# Side-chain chemistry of a nanobody against methylmalonyl-CoA epimerase

A surface that mixes hydrophobic side chains with charged ones poses a chemical problem: a binder must cover the former without stripping water from the latter and leaving them unpaired. This site on bacterial methylmalonyl-CoA epimerase is such a surface, with isoleucine, leucine and phenylalanine lying among lysine, arginine, histidine and aspartate. All structures and binding outcomes here are computed, not measured in the laboratory.

Target sequence: MVKKVDHIAIAVKDIEQATTFYKQLGLDVSAVEEVPDQKVRVAFIPIGETHIELVEPMSKDSPISAFLEKRGEGLHHICLETDQIDHTVEHLQEQGVRMIDKSPRTGSRQTRIAFVHPKANAGVLTELVEHPDDKQSH

Starting nanobody: DVQLVESGGGLVQPGGSLRLSCAASESIEDAFYMAWYRQGPGEQRELVAVIFQFLADRYADSVKGRFTISRDNAKNMVYLLMSNLRPEDTAVYYCNRDGDEPWGQGTQVTVSS

This is the structural model for those sequences.
């Protein structure tokens, strides 16, 4: 079952510039991490049990560059945490929900993920995530 | 409804190459994704490759490193470059927009010595 909003991803032109607002709110911003497989740089802003994820393109051929060109800076996707991603994905498909991923795939930091097509959620790209058990992550 | 017409299939020897084309009747620029699927005899249709508007391209594990999906928005065309073909790649190949119906008739690829 879905437990919480895991994160909200925002496409930005420049992470350092975009963090200014969050620092003015008194929030901590992580170091910038590179994700070469996705051709992006990311920074995380923890807020309670969720976080904001700022996503900057690494190169002109990044999908984030395409997003910025077409839509400008803004909301890229939301991510919802489930403790049983296989069952959640199967259930959504049985209900006729348009899925991008019909079965979970490996995400960053040993997560399992699946994307829901934006037409299923009012034009919002929605990610589902299951985090690994703490005792297994070593 | 968007009409999709696949072409470029044929008979090829193992190790060979083919380039499939998909002509769309409407603009593909705003499609969230375009994809290639394939269906072998007596099999279910399976995903081969996806090109997204705002996510990184994806490939089935069985074709990674051998197939490349691409698109030309100006011509409303999607392509699948297939190299190092194997007999198990034999199938009817279909392109698709956003998971929507209808499906086209597809293009047959046969890999046989």
């Amino acid at each position: 079952m879905v437990k919480k909003v895991d994160h909200i991803a925002i496409a930005v032109k420049d992470i350092e510039q975009a963090t200014t607002f969050y620092k003015q709110l008194g929030l901590d911003v992580s170091a910038v991490e590179e994700v070469p497989d996705q051709k992006v740089r990311v920074a995380f802003i923890p807020i309670g049990e969720t976080h904001i994820e700022l996503v900057e393109p690494m190169s002109k051929d990044s999908p984030i560059s395409a997003f910025l060109e077409k839509r400008g800076e803004g909301l890229h996707h939301i991510c919802l945490e489930t403790d049983q991603i296989d069952h959640t994905v199967e259930h959504l498909q049985e209900q006729g929900v348009r899925m991008i991923d019909k079965s979970p795939r490996t995400g960053s930091r040993q997560t399992r993920i699946a994307f829901v097509h934006p037409k299923a959620n009012a034009g919002v790209l929605t990610e589902l995530v299951e985090h690994p058990d703490d005792k297994q992550s070593h | 409804d968007v009409q999709l017409v696949e072409s470029g299939g044929g008979l090829v020897q193992p190790g060979g190459s083919l380039r499939l084309s998909c002509a769309a009747s409407e603009s593909i620029e705003d499609a969230f994704y375009m994809a290639w699927y394939r269906q072998g005899p007596g099999e279910q249709r399976e995903l081969v490759a996806v090109i997204f508007q705002f996510l990184a391209d994806r490939y089935a594990d069985s074709v990674k490193g051998r197939f490349t999906i691409s698109r030309d928005n100006a011509k409303n065309m999607v392509y699948l470059l297939m190299s190092n073909l194997r007999p198990e790649d034999t199938a009817v190949y279909y392109c698709n927009r956003d998971g929507d119906e209808p499906w086209g008739q597809g293009t047959q690829v046969t890999v046989s010595s």

Numbering is sequential along each chain and follows no antibody convention. Each candidate is compared with its parent, the best design up to that point.

## 1. p.Tyr33Leu, p.Phe52Asn and p.Gly99Asn

Combining p.Tyr33Leu, p.Phe52Asn and p.Gly99Asn gives a much better predicted binder, which becomes the parent. In CDR3, Gly99 has no stable partner, whereas Asn99 hydrogen-bonds to the backbone of target Met99 and Ile100 and rests against target Lys102. Leu33 in CDR1, like the tyrosine, only grazes the target, and Asn52 in CDR2 gives up most of the phenylalanine's contact with target Ile100.

Elsewhere, binder Leu55 gains packing against target Ile100, and binder Glu29 trades its salt bridge to target Lys70 for a backbone hydrogen bond. An amide suits exposed backbone, but no single change can be credited.

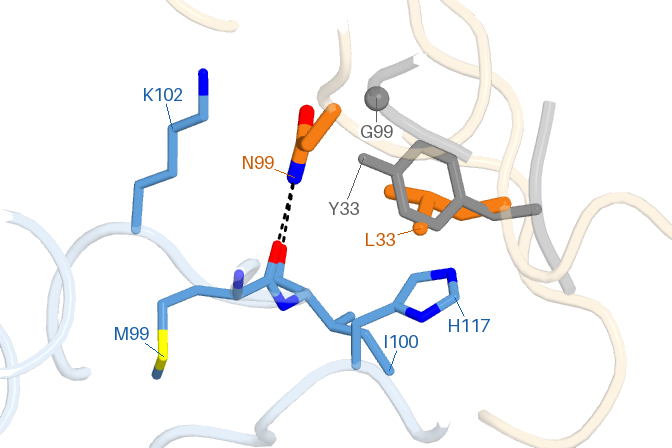
Changes p.Gly99Asn and p.Tyr33Leu, with old side chains gray, new ones orange, and target Met99, Ile100, Lys102 and His117 blue. Throughout, dashed lines are the polar contacts of just the one model drawn; only those that persist from model to model count as bonds in the text.

## 2. p.Phe54Asp

The CDR2 change p.Phe54Asp is predicted to be severely damaging and is not kept. Phe54 lies against the target's helical residues Ala66, Phe67, Lys70 and Arg71. Aspartate forms a salt bridge with target Arg71 but no longer packs against Ala66 or Lys70, and binder Asp30 loses its salt bridge to that lysine. The new charge pair apparently cannot replace the ring's broad coverage.

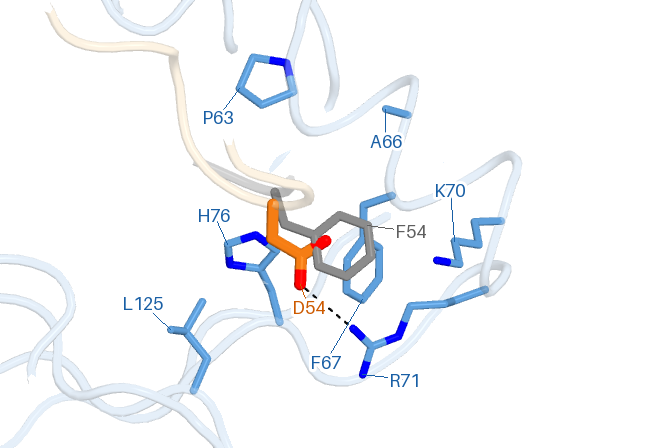
Change p.Phe54Asp beside target Ala66, Phe67, Lys70 and Arg71.

## 3. p.Glu101Gly

In CDR3, p.Glu101Gly is predicted to be tolerated, ranking about level with the parent, which stays. Neither residue makes a persistent target contact, so the acidic side chain probably contributes little to the interface.

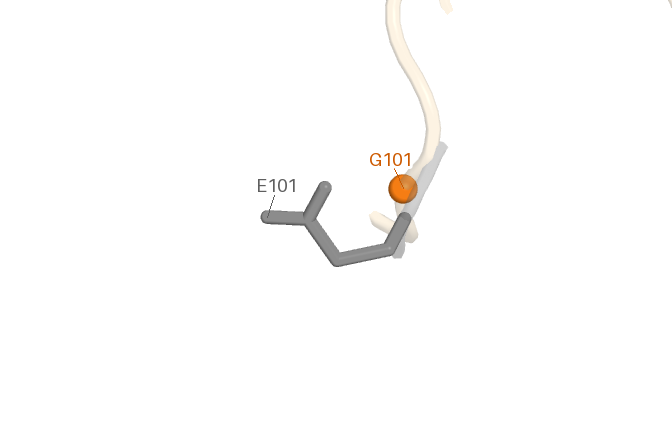
Change p.Glu101Gly, with no target residue near enough to draw.

## 4. p.Leu33Val

The p.Leu33Val candidate ranks far worse and is discarded. Leu33 brushes target Ile100 and His117, while the shorter, β-branched valine makes no lasting contact. So small a loss does not explain so large a penalty.

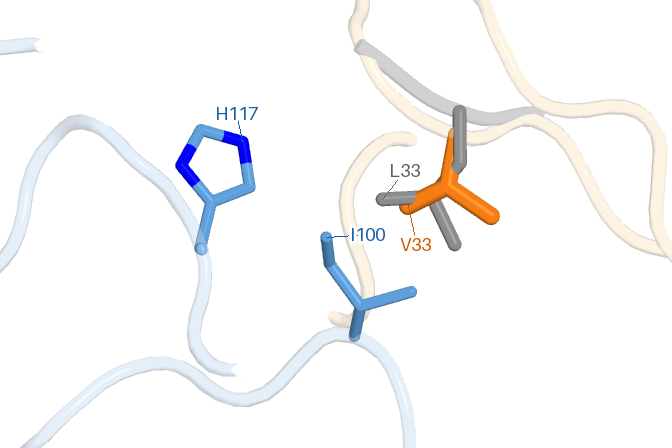
Change p.Leu33Val with target Ile100 and His117.

## 5. p.Glu29Ser, p.Asn52Gln and p.Asp98Ser

Together, p.Glu29Ser, p.Asn52Gln and p.Asp98Ser give a much poorer predicted binder, and the parent stands. In the parent, Glu29 makes a backbone hydrogen bond to target Lys70, Asn52 skims target Ile100, and Asp98 hydrogen-bonds to target His117. The candidate cannot be placed reliably on the target, so its contacts, and the change responsible, are unknown.

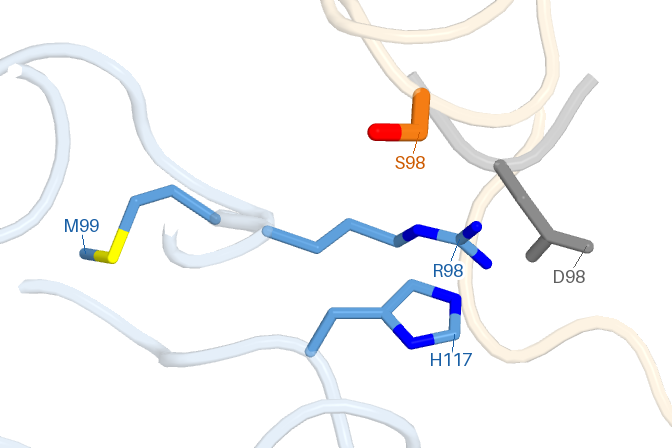
Change p.Asp98Ser near target Arg98, Met99 and His117.

## 6. p.Phe32Tyr, p.Gln53Phe and p.Asp98Arg

A candidate carrying p.Phe32Tyr, p.Gln53Phe and p.Asp98Arg ranks far worse and is dropped. The parent's Phe32 sits against target Ile100, His117, Pro118 and Leu125, its Gln53 lightly meets the helix, and its Asp98 engages target His117. A hydroxyl in a largely nonpolar patch, added bulk or a reversed charge could each be costly, but the modelled arrangement is too uncertain to tell.

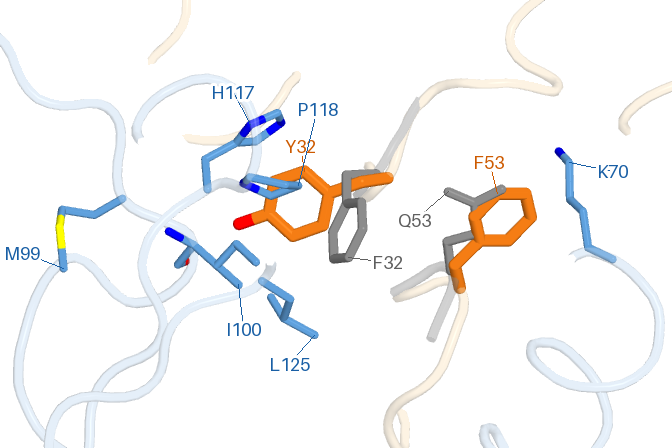
Changes p.Phe32Tyr and p.Gln53Phe laid onto the parent's pose, with target Lys70, Ile100, His117, Pro118 and Leu125.

## 7. p.Phe32Val

The CDR1 change p.Phe32Val is predicted to be strongly damaging and is rejected. Valine still meets target His117 and Pro118 but not Ile100 or Leu125. Binder Gln53 gains a hydrogen bond to target Arg71, yet binder Phe54 loses target Ala66 and Lys70, and binder Leu55 loses target Ile100. A large ring here may both fill the patch and support CDR2.

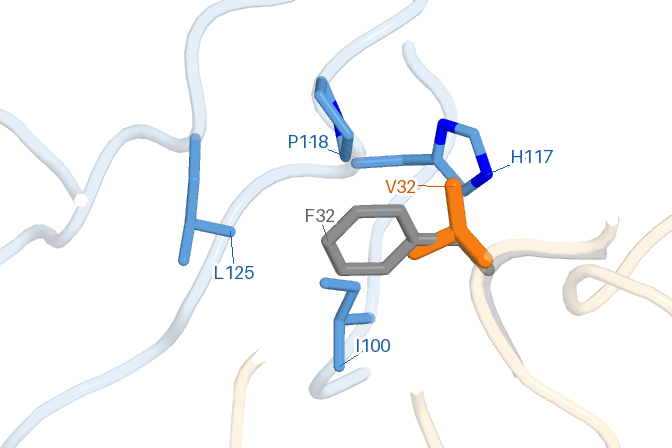
Change p.Phe32Val among target Ile100, His117, Pro118 and Leu125.

## 8. p.Asp98Gln

On its own, p.Asp98Gln yields a far poorer predicted binder, so the aspartate stays. Binder Asp98 both packs against and hydrogen-bonds to target His117, whereas no dependable pose emerges with glutamine. The histidine may favor a short, charged partner over a longer, neutral one.

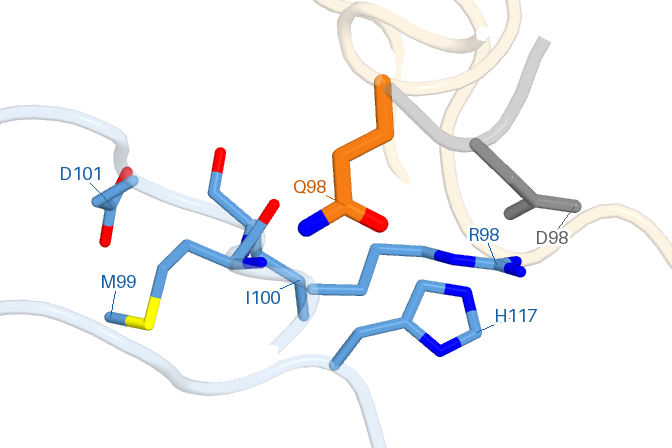
Change p.Asp98Gln laid onto the parent's pose, near target Arg98, Met99, Ile100 and His117.

## 9. p.Arg58Trp

With p.Arg58Trp in CDR2, the candidate ranks far worse and is set aside. Arg58 forms a salt bridge with target Asp101 and lies against target Arg105 despite their like charges. Tryptophan cannot supply that bridge, which may matter, although the candidate's placement is too doubtful to assign contacts.

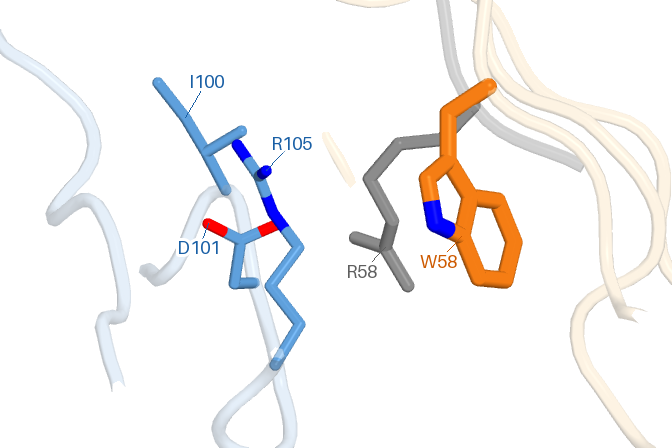
Change p.Arg58Trp laid onto the parent's pose, with target Ile100, Asp101 and Arg105.

## 10. p.Phe54Trp

The change p.Phe54Trp gives a poorer predicted binder and is not retained. The indole keeps target Phe67 and Arg71 and adds packing against His76 and Leu125, but leaves Ala66 and Lys70. Binder Glu29 and Asp30 also lose their bonds to that lysine. Aromatic character alone seems insufficient, and the smaller ring probably fits the helix better.

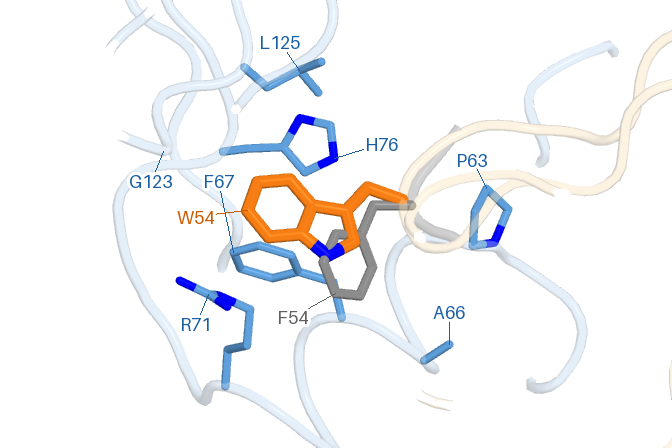
Change p.Phe54Trp beside target Ala66, Phe67, Arg71, His76 and Leu125.

## 11. p.Phe32Trp

The change p.Phe32Trp is predicted to be advantageous, and this candidate becomes the parent. Trp32 keeps target His117, Pro118 and Leu125 while giving up Ile100. New hydrogen bonds appear elsewhere, from binder Gln53 to target Lys70 and from binder Arg58 to the side chain and backbone of target Ser103. The benefit may therefore be indirect, with the larger ring adjusting how CDR2 sits.

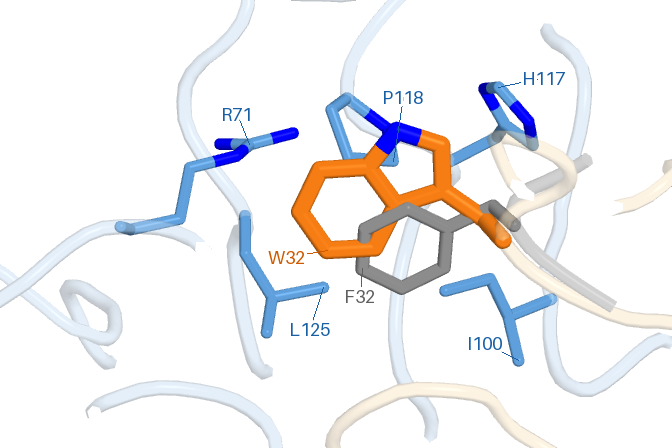
Change p.Phe32Trp among target Ile100, His117, Pro118 and Leu125.

## 12. p.Asn52Ala, p.Gln53Asn and p.Phe54Val

The CDR2 combination of p.Asn52Ala, p.Gln53Asn and p.Phe54Val ranks far worse and is not adopted. Ala52 has no regular partner, Asn53 loses the hydrogen bond to target Lys70, and Val54 packs only against target Phe67 and His76. Binder Arg58 also releases target Ser103. The shortened side chains probably cover too little of the site, though their effects cannot be separated.

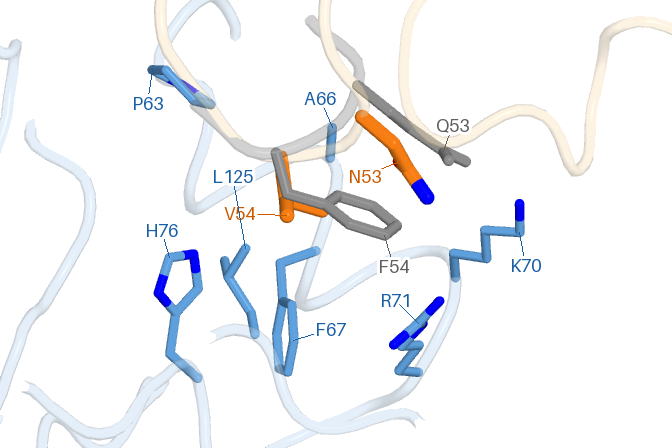
Changes p.Phe54Val and p.Gln53Asn with target Phe67, Lys70, Arg71 and His76.

## 13. p.Phe54Arg

Introducing p.Phe54Arg is predicted to be highly damaging, and phenylalanine remains. Arginine adds a hydrogen bond to the backbone of target His76, but brings positive charge close to target Arg71 and abandons Ala66 and Lys70. Binder Glu29 and Gln53 lose their hydrogen bonds to that lysine. Repulsion may compound the loss of helix packing shared by the aspartate, tryptophan and valine variants.

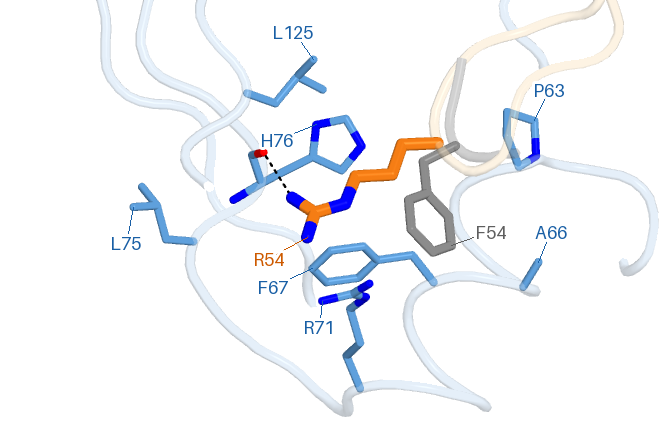
Change p.Phe54Arg near target Phe67, Arg71, His76 and Leu125.

## 14. p.Asn99Asp

The p.Asn99Asp candidate is a much poorer predicted binder and is discarded. Aspartate gains a salt bridge with target Lys102 but loses the hydrogen bonds to the backbone of target Met99 and Ile100, while binder Arg58 loses target Ser103. Asparagine's amide can donate hydrogen bonds and the similarly sized carboxylate cannot, which suggests that this position needs a donor.

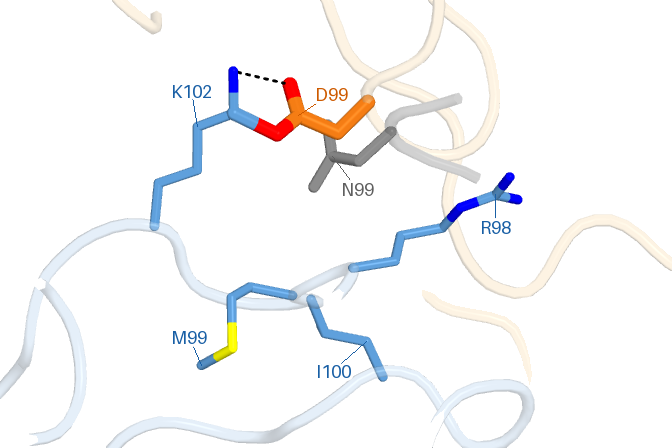
Change p.Asn99Asp beside target Met99, Ile100 and Lys102.

## 15. p.Leu55Ile

With p.Leu55Ile, the candidate ranks better and becomes the parent. Isoleucine stays against target Ile100 and Phe115 but leaves Leu125, while binder Ala56 and Asp57 gain backbone hydrogen bonds to target Arg105. Moving the side-chain branch nearer the main chain may settle CDR2 where it can meet that arginine.

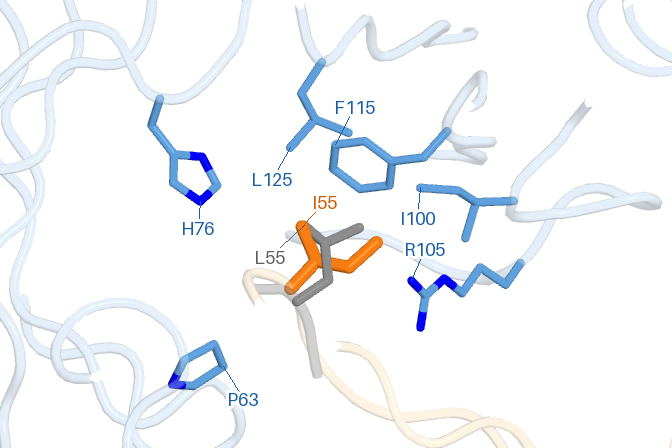
Change p.Leu55Ile with target Ile100, Arg105, Phe115 and Leu125.

## 16. p.Leu33Ala

In CDR1, p.Leu33Ala is predicted to be damaging, so leucine is kept. In this parent Leu33 packs against target Ile100, which alanine hardly reaches. Leucine's length probably helps, though length alone does not explain why valine, in an earlier parent, carries the larger penalty.

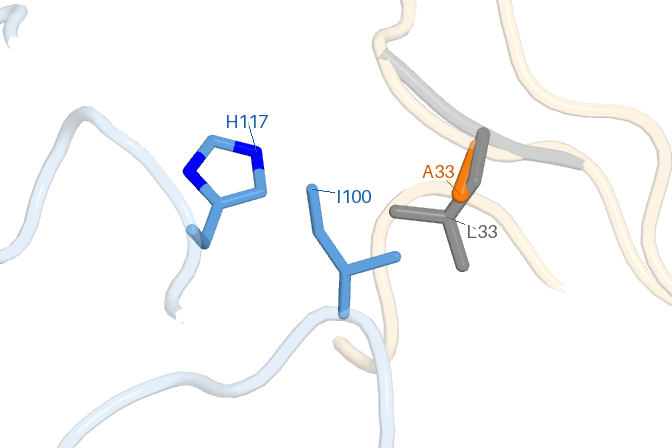
Change p.Leu33Ala near target Ile100 and His117.

## 17. p.Asp57Pro, p.Arg58Lys and p.Asp98Glu

Combining p.Asp57Pro, p.Arg58Lys and p.Asp98Glu gives a far poorer predicted binder, which is dropped. Pro57 lacks the backbone hydrogen bond to target Arg105. Lys58 keeps target Arg105 and the Ser103 backbone, but loses the Asp101 salt bridge and the hydrogen bonds to the Ser103 side chain and Pro104 backbone. Glu98 preserves the contacts with target His117. The losses point toward CDR2 without isolating a cause.

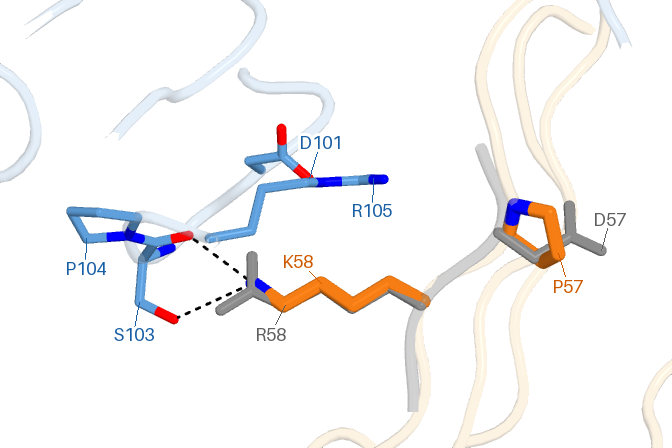
Changes p.Arg58Lys and p.Asp57Pro with target Asp101, Ser103, Pro104 and Arg105.

## 18. p.Asp100Asn

The CDR3 change p.Asp100Asn is predicted to be tolerated, with no clear gain, and the parent stays. Asparagine still lies against target Arg98 but forms no salt bridge, suggesting that this charge pair adds little.

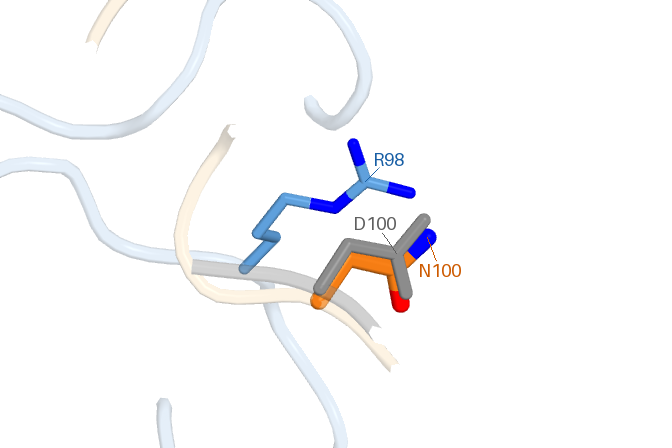
Change p.Asp100Asn beside target Arg98.

## What the target asks of a binder

The best design overall is candidate 15, a far better predicted binder than the start, with a confidently modelled interface. It carries p.Phe32Trp, p.Tyr33Leu, p.Phe52Asn, p.Leu55Ile and p.Gly99Asn.

Final nanobody: DVQLVESGGGLVQPGGSLRLSCAASESIEDAWLMAWYRQGPGEQRELVAVINQFIADRYADSVKGRFTISRDNAKNMVYLLMSNLRPEDTAVYYCNRDNDEPWGQGTQVTVSS

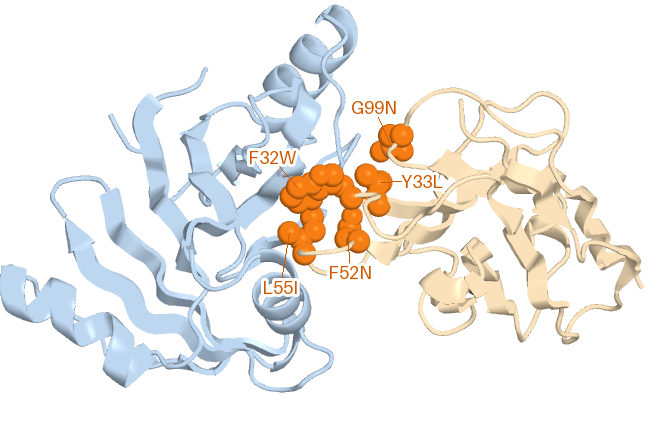
The final complex, with the target pale blue, the binder pale orange, and side chains that differ from the start as orange spheres.

The predictions favor a closely fitted hydrophobic center. Binder position 32 suits a large aromatic, preferably tryptophan, against target His117, Pro118 and Leu125. Position 54 suits phenylalanine on the target helix, ahead of every smaller, larger or charged replacement tried. Binder Leu33 and Ile55 cover target Ile100, with Ile55 also reaching target Phe115.

Around this center, the predictions favor specific polar groups on the binder: the Asn99 amide against the target backbone, Arg58 spanning target Asp101 to Arg105, and probably a short acid at position 98 beside target His117. Charge at binder positions 100 and 101 appears dispensable. They disfavor shrinking the hydrophobic side chains, replacing binder Arg58, and trading ring packing or hydrogen bonds to the target backbone for a new salt bridge.